The target was an ArsR family transcriptional regulator from Halobacteria, possibly a single domain of it.

Target sequence: MSGDSDDAELLALLEDDYAREILTATSAQPMSAERLSQHCDASDSTIYRRVDRLKDHDLIDEQTQFDPDGHHYSVYVSCLESVTVTFEDGEYRIELERRRPAEEDPADRFTRMWQDL

Starting nanobody, numbered sequentially along the chain: QVQLQESGGGLVQPGGSLRLSCAASGFTLKDAQLYWVRQAPGEGREWVSVILAFDGEPYYADSVKGRFTIARDNVKNTLYLLMDSLKSDDTAVYYCAAIRFGLLLGGKRSHWGQGTQVTVSS

Predicted structure:
């Protein structure tokens, strides 16, 4: 097992259109799997498979919310700050910077998203 | 093609009211996170209000809470900013902005209107 194997899996995940859309949408606002399915025109199982892979890489956080009827459901929030790909010594390396969404209130999130516009 | 077009700006006295409109074409506003952003002379841009995609939960900057109301009309595909109790500090160009969600197949995710001038002066 080498870092090249983990980097290859991470590159394949970030190349996936669904994974990138999930990260982008959940950076802007918390999203349920149902909302992500609707946005991506994809099944719930398609979304959950990508969310599971994103969780395995600590790129997305799952939070519990309650609907007006008192039922709970999961929403997802991106933990990804930046991705840097470098080529050194004949090898590609991926460096990830993560943020902890629990430390960010909505106003800070909108300010961050605004700066990226 | 995606377009956002603001209107409704103008000159108003302090304490007055205005309603800004942002008509969207080329996408459904409900599927986007929507911003009103303003830029006062000589200053950077700052978000004023946000409405979340889907459920439409609204947020306001502290400087406008209780005075401004953001609203989305899904039938007309138009975003509004209702501004009450206007102050001279509210003088700025107001922009409508959108972050679109979904598989855009290489399309642009963020979009801006051209802006509408609001001037609050006695």
């Amino acid at each position: 097992m080498s870092g090249d194997s983990d980097d290859a899996e991470l590159l394949a995940l970030l190349e996936d259109d669904y994974a990138r859309e999930i990260l982008t949408a959940t950076s802007a606002q918390p999203m349920s799997a149902e909302r992500l399915s609707q946005h991506c025109d994809a099944s719930d199982s398609t979304i959950y498979r990508r969310v599971d892979r994103l969780k395995d890489h600590d790129l997305i956080d799952e939070q519990t919310q309650f609907d007006p009827d008192g039922h709970h459901y999961s929403v997802y929030v991106s933990c990804l700050e930046s991705v840097t790909v470098t080529f050194e010594d004949g090898e590609y390396r991926i460096e990830l910077e993560r943020r902890r969404p629990a430390e960010e209130d909505p106003a800070d999130r909108f300010t961050r998203m605004w700066q990226d516009l | 093609q995606v377009q956002l077009q603001e209107s409704g700006g103008g000159l108003v006295q302090p304490g007055g009211s205005l309603r800004l409109s942002c008509a969207a074409s080329g996408f459904t506003l409900k599927d986007a996170q929507l911003y009103w952003v303003r830029q006062a002379p000589g200053e950077g841009r700052e978000w004023v209000s946000v409405i979340l995609a889907f459920d439409g939960e609204p947020y306001y900057a502290d400087s406008v809470k209780g005075r401004f109301t953001i609203a989305r009309d899904n039938v007309k595909n138009t975003l509004y900013l209702l501004m009450d109790s206007l102050k001279s500090d509210d003088t700025a160009v107001y922009y409508c902005a959108a972050i679109r969600f979904g598989l855009l197949l290489g399309g642009k995710r963020s979009h801006w209107g051209q802006g509408t001038q609001v001037t609050v002066s006695s």

All structures and effects described here were computed rather than measured, with each outcome based on how a predicted interface was rated.

The first variant combined L52Q and F54N in CDR2, and predicted affinity decreased. Gln52 still lay against target Gln29 and Phe110, as leucine had. Phe54 had covered target Met31, Arg35 and His39, whereas the smaller Asn54 offered only a hydrogen bond to His39. Binder Gln33 also lost its hydrogen bond to the target Ala28 backbone. Reduced nonpolar packing was a plausible cause, and the starting design remained the template.

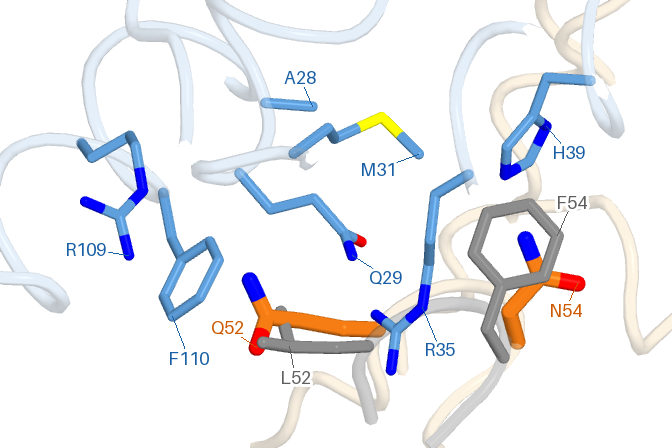
F54N and L52Q near target Gln29, Met31, Arg35, His39 and Phe110, with old side chains in gray, new ones in orange and target residues in blue. These views use one predicted model apiece and draw its polar contacts as dashes; the description keeps to bonds found in a majority of the models.

The CDR3 mutations F101I, G102L and R109W were predicted to weaken binding. In the template, Phe101 touched target Ala25, Ala28, Gln29, Met31 and His39, the Gly102 backbone hydrogen-bonded to target Glu21, and binder Arg109 formed a salt bridge with that same glutamate. The variant could not be placed reliably, so the cost could not be traced to a particular contact.

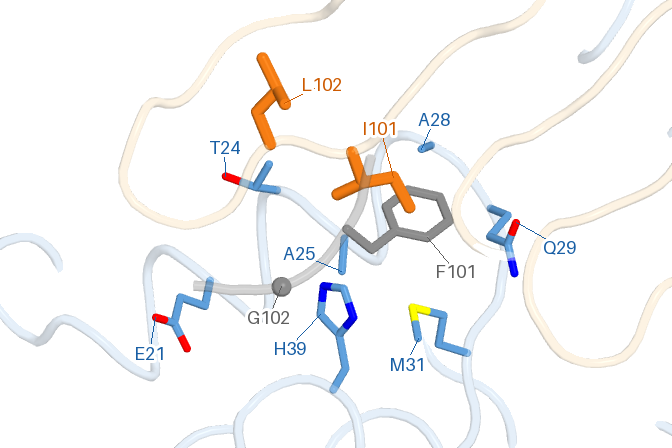
F101I and G102L near target Glu21, Ala25, Ala28 and His39.

With F54Y and R109S, predicted affinity was essentially unchanged. Tyr54 kept the phenylalanine's contacts, reached target Gln38 and hydrogen-bonded to His39. Ser109 gave up the salt bridge to target Glu21 and the packing against Thr24, while the backbones of binder Leu105 and Gly106 gained hydrogen bonds to target Arg20 and Thr24. Gains and losses may have cancelled, and neither mutation was kept.

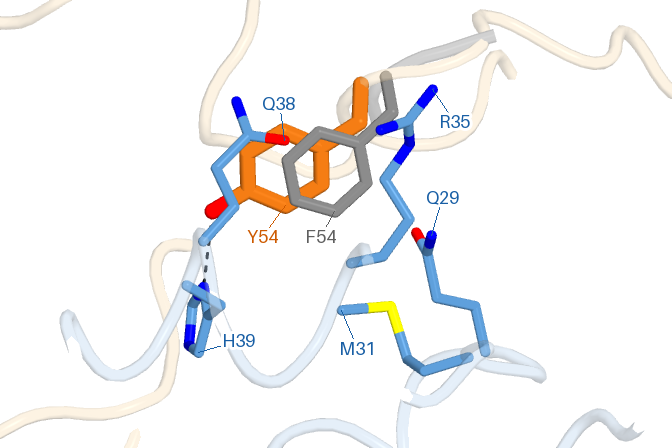
F54Y beside target Met31, Arg35, Gln38 and His39.

D55E in CDR2 and K108M in CDR3 were together predicted to boost binding. Asp55 had formed a salt bridge with target Arg35, which Glu55 only grazed. Lys108 had lacked a stable partner, but Met108 settled against target Ser27, Ala28 and Met113, a largely nonpolar patch that probably suited an uncharged side chain. Binder Leu103 also gained packing against target Arg20 and a backbone hydrogen bond to Glu21. This variant became the template.

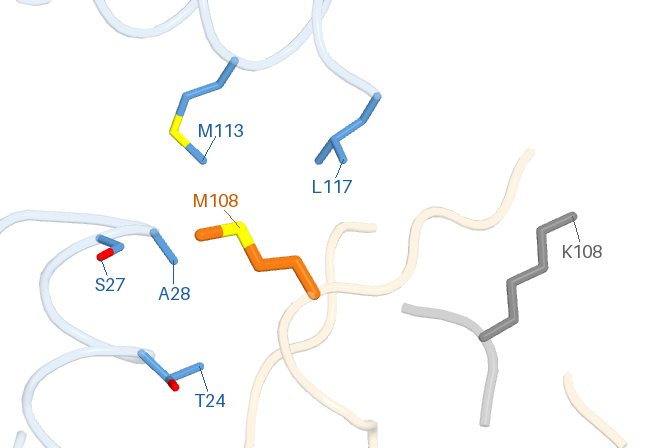
K108M near target Ser27, Ala28 and Met113, with the old binder laid onto the new pose.

When A53T in CDR2 was paired with I99M in CDR3, predicted affinity fell sharply. The Ala53 backbone had hydrogen-bonded to target Gln29, and Ile99 had lightly touched target Met113 and Leu117. A branched threonine might have disturbed the CDR2 backbone, but no dependable pose was available to support that idea. The pair was discarded.

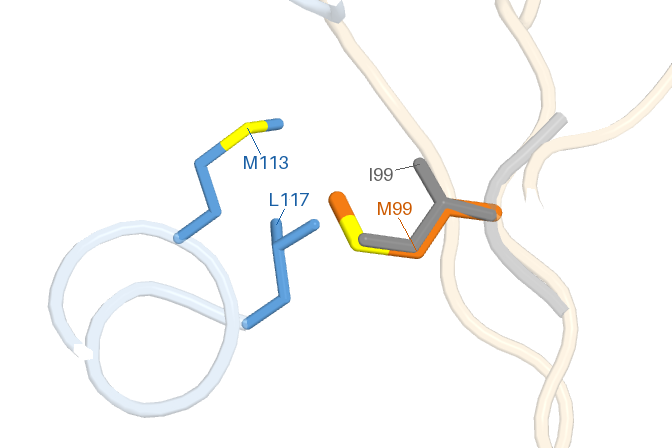
I99M near target Met113 and Leu117, with the variant laid onto the template's pose.

Y35F in CDR1, with L52I and E55D, was predicted to diminish binding greatly. Tyr35 had made marginal contact with target Phe110 and Met113, as Glu55 had with target Arg35, while Leu52 had rested on target Gln29 and Phe110. Although each substitution was conservative, the modelled complex became too uncertain to explain the loss. The template was retained.

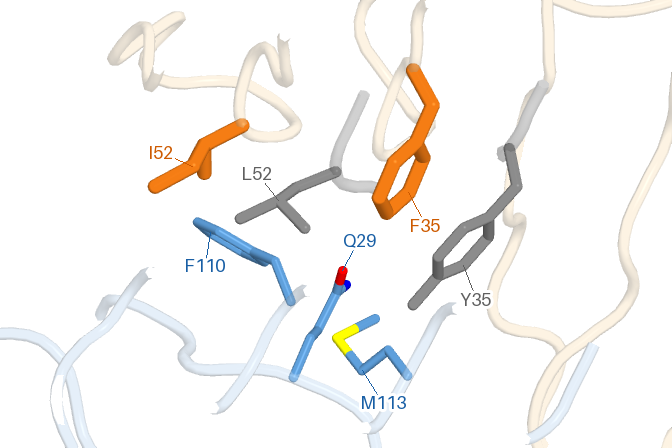
L52I and Y35F near target Gln29, Phe110 and Met113.

For V50I, L52K and G102R, predicted affinity decreased steeply. Val50 and Leu52 had both lain against target Phe110, and Gly102 had sat close to target Glu21, Thr24 and His39. A charge beside the aromatic ring or added bulk in CDR3 could have been unfavorable, although the new contacts could not be established. None of these mutations was carried forward.

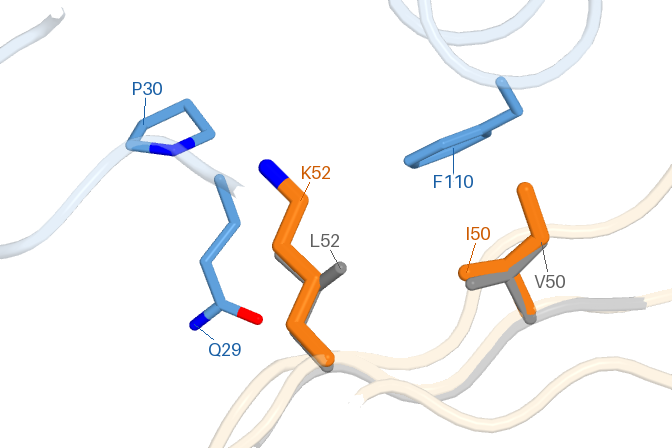
L52K and V50I near target Gln29, Pro30 and Phe110, with the variant laid onto the template's pose.

The combination of L52E and G102R was predicted to weaken binding substantially. Glu52 preserved the leucine's contacts and added a salt bridge to the target's Arg109, while Arg102 leaned on target His39 and hydrogen-bonded to its backbone. However, binder Phe54 lost its packing against target Arg35, and binder Leu103 against target Asp17 and Arg20. Those losses, or the cost of partly burying charges, may have outweighed the new polar bonds. The template stayed as it was.

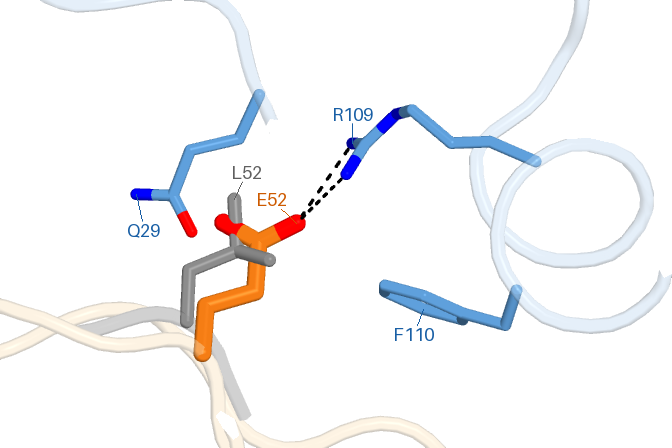
L52E beside target Gln29, Arg109 and Phe110.

With L52V and L103I, predicted affinity fell far below that of the template, which was kept. Leu52 had contacted target Gln29 and Phe110, and Leu103 had lain along the target helix bearing Asp17, Arg20 and Glu21. Both replacements branch closer to the backbone than leucine and may have fitted these surfaces less well, but the variant had no trustworthy pose.

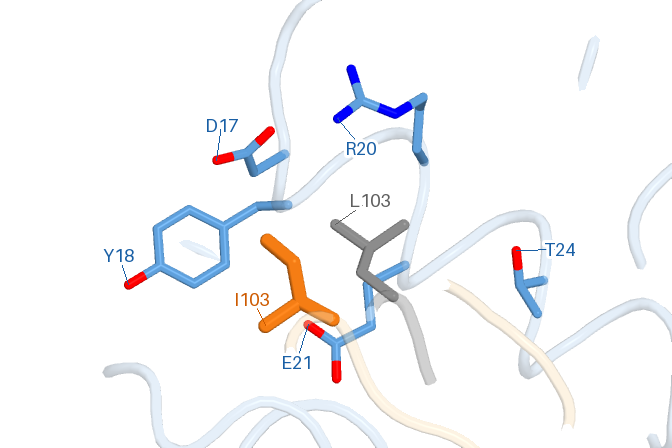
L103I beside target Asp17, Arg20 and Glu21.

The single mutation E55T was predicted to diminish binding severely. Glu55 had only brushed target Arg35, and the variant's placement was uncertain, so contacts did not account for so large an effect. One possibility was that a negative charge near the arginine mattered even without close contact. Glu55 was retained.

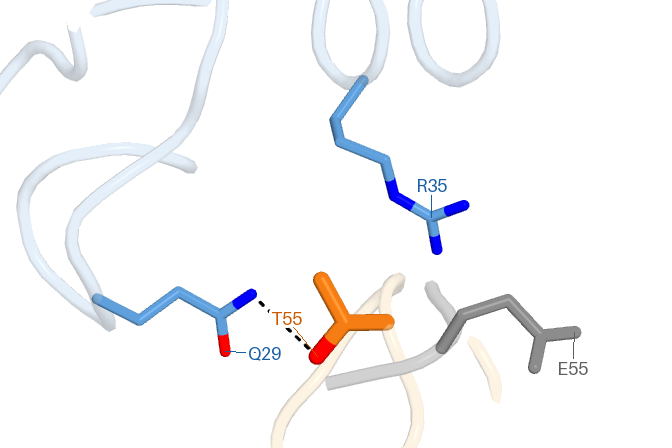
E55T near target Gln29 and Arg35.

E57H, also in CDR2, left predicted affinity about the same. Glutamate and histidine each made only glancing contact with target Tyr73, which suggested a peripheral position where charge mattered little. The mutation was not adopted.

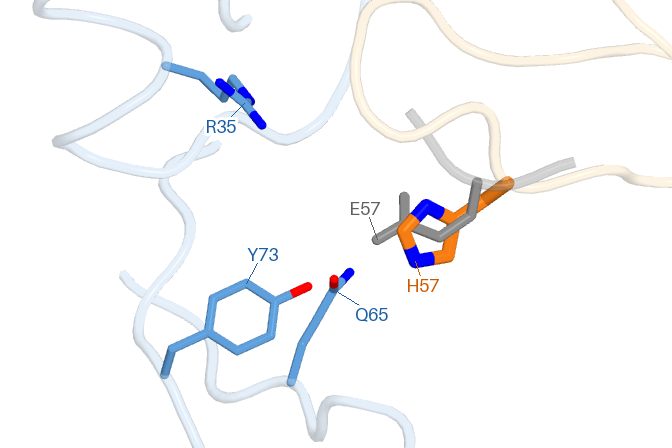
E57H near target Arg35, Gln65 and Tyr73.

After Q33I in CDR1, predicted affinity rose. Gln33 had hydrogen-bonded to the target Ala28 backbone and touched Gln29, whereas Ile33 packed against both residues. Nearby, binder Tyr35 gained a hydrogen bond to the backbone of target Phe110. Because the mutation was made alone, it suggested that a nonpolar fit here was worth more than the glutamine's hydrogen bond. Ile33 entered the template.

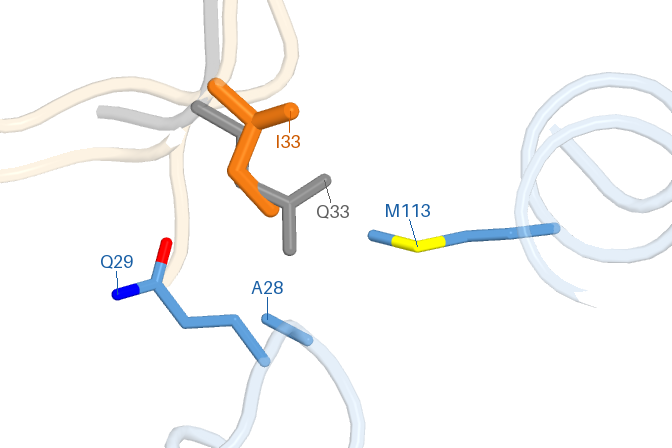
Q33I beside target Ala28, Gln29 and Met113.

A variant carrying A53H, F101Y and L103W was predicted to weaken binding by a wide margin. His53 reached target Arg35 but lacked the alanine's backbone hydrogen bond to Gln29. Tyr101 kept the ring's packing and hydrogen-bonded to target Gln29, while Trp103 held on to target Arg20 and Glu21 but not Asp17. Other contacts shifted too: binder Ile33 traded target Ala28 for Phe110, and binder Tyr35 lost its hydrogen bond. The larger side chains may have unsettled the overall fit, and they were not kept.

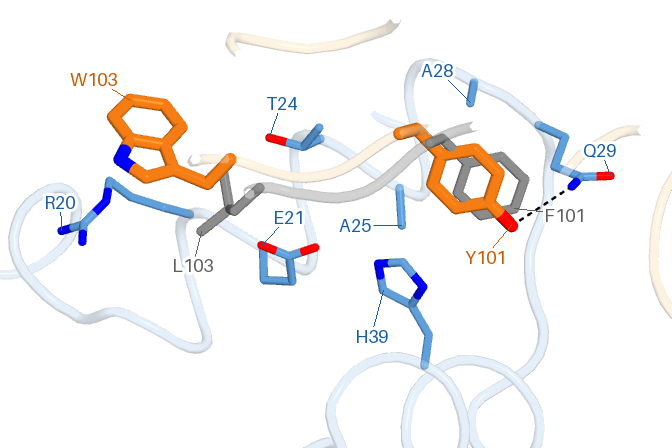
F101Y and L103W near target Arg20, Glu21, Ala25, Gln29 and His39.

Y35A, Y59V and G102E together produced a large decrease in predicted affinity. Tyr35 had packed against target Phe110 and Trp114, and Tyr59 in CDR2 against target Pro106 and Phe110. Shrinking both probably left this hydrophobic surface less covered, and Glu102 may have been repelled by target Glu21. Without a reliable pose, neither explanation could be checked. The template was unchanged.

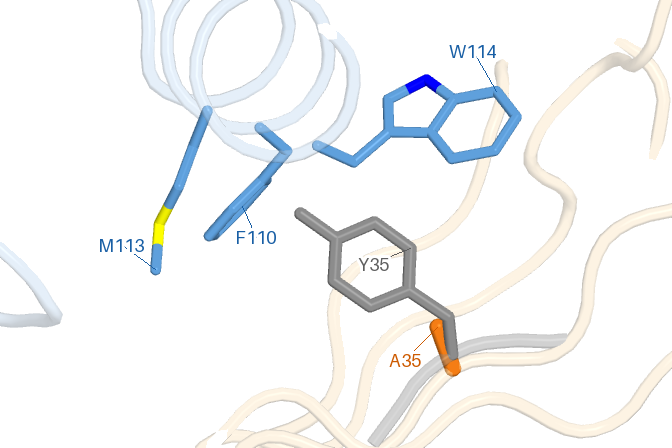
Y35A near target Phe110, Met113 and Trp114, with the variant laid onto the template's pose.

E55D on its own had no appreciable effect on predicted affinity. In the current template, Glu55 lay against target Arg35 and formed a salt bridge with it, and the shorter Asp55 preserved that bridge. Taken with E55T, this suggested that charge mattered more than length here, and that the earlier gain from D55E and K108M probably owed more to the methionine. Glu55 stayed.

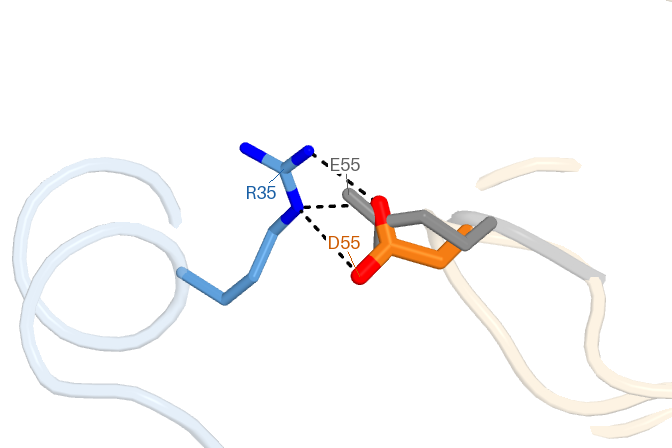
E55D beside target Arg35.

Y35F, L52Y and F54Y were jointly predicted to strengthen binding. Phe35 remained against target Phe110, although it lost the tyrosine's hydrogen bond and its contact with Trp114. Tyr52 kept target Gln29 and Phe110 and extended to Pro30. Where Phe54 had touched target Met31 and Arg35, Tyr54 also reached Gln38 and His39, hydrogen-bonding to His39 and, through its backbone, to Arg35. Binder Phe101 regained contact with target Gln29. Broader aromatic coverage by CDR2 was a plausible explanation, but none of these mutations was tested alone. All were adopted.

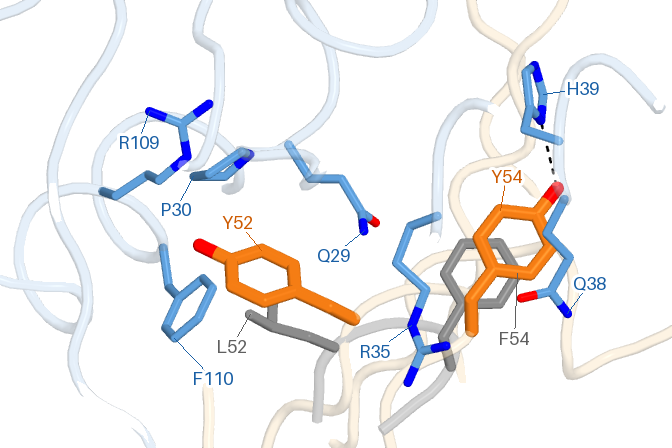
F54Y and L52Y near target Gln29, Pro30, Arg35, Gln38, His39 and Phe110.

This variant was the best design overall. It differed from the start by Q33I, Y35F, L52Y, F54Y, D55E and K108M, had a far higher predicted affinity, and was modelled with a confident interface.

Final sequence: QVQLQESGGGLVQPGGSLRLSCAASGFTLKDAILFWVRQAPGEGREWVSVIYAYEGEPYYADSVKGRFTIARDNVKNTLYLLMDSLKSDDTAVYYCAAIRFGLLLGGMRSHWGQGTQVTVSS

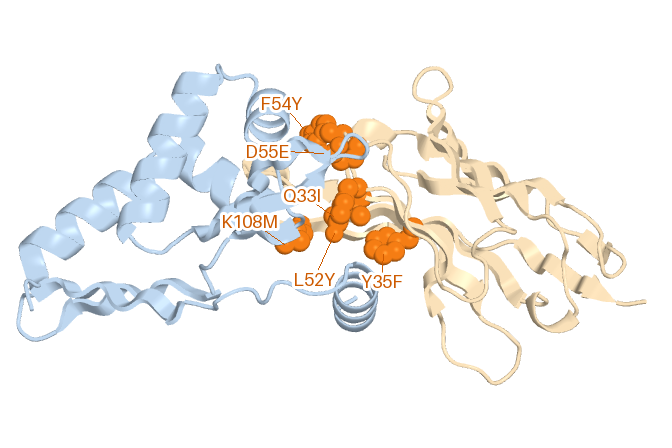
The whole final complex, with the target in pale blue, the binder in pale orange and the side chains that differ from the start as orange spheres.

Overall, the predictions favored a binder that covered the target's helices and the Gln29 to Met31 loop with aromatic and nonpolar side chains. Binder Phe35, Trp47, Val50, Tyr52 and Tyr59 surrounded target Phe110, while framework Val37, Arg45 and Trp112 met target Trp114. Around target Ala28, the preferred binder residues were hydrophobic: Ile33, Phe101 and Met108. Polar contacts complemented this packing, with binder Tyr54 bonding to target His39 and an acidic residue at position 55 facing target Arg35. The small Ala53 and the aliphatic Leu103 supplied backbone hydrogen bonds to target Gln29 and Glu21, respectively.

The predictions disfavored replacing the acid at binder position 55 with threonine. They also went against variants with polar aliphatic, charged or beta-branched residues at position 52, larger residues in place of Ala53 or Gly102, substitutions of Phe101 or Leu103, or loss of the rings at positions 35, 54 and 59. Those changes were all made in combination, so they marked positions to treat cautiously rather than isolated effects.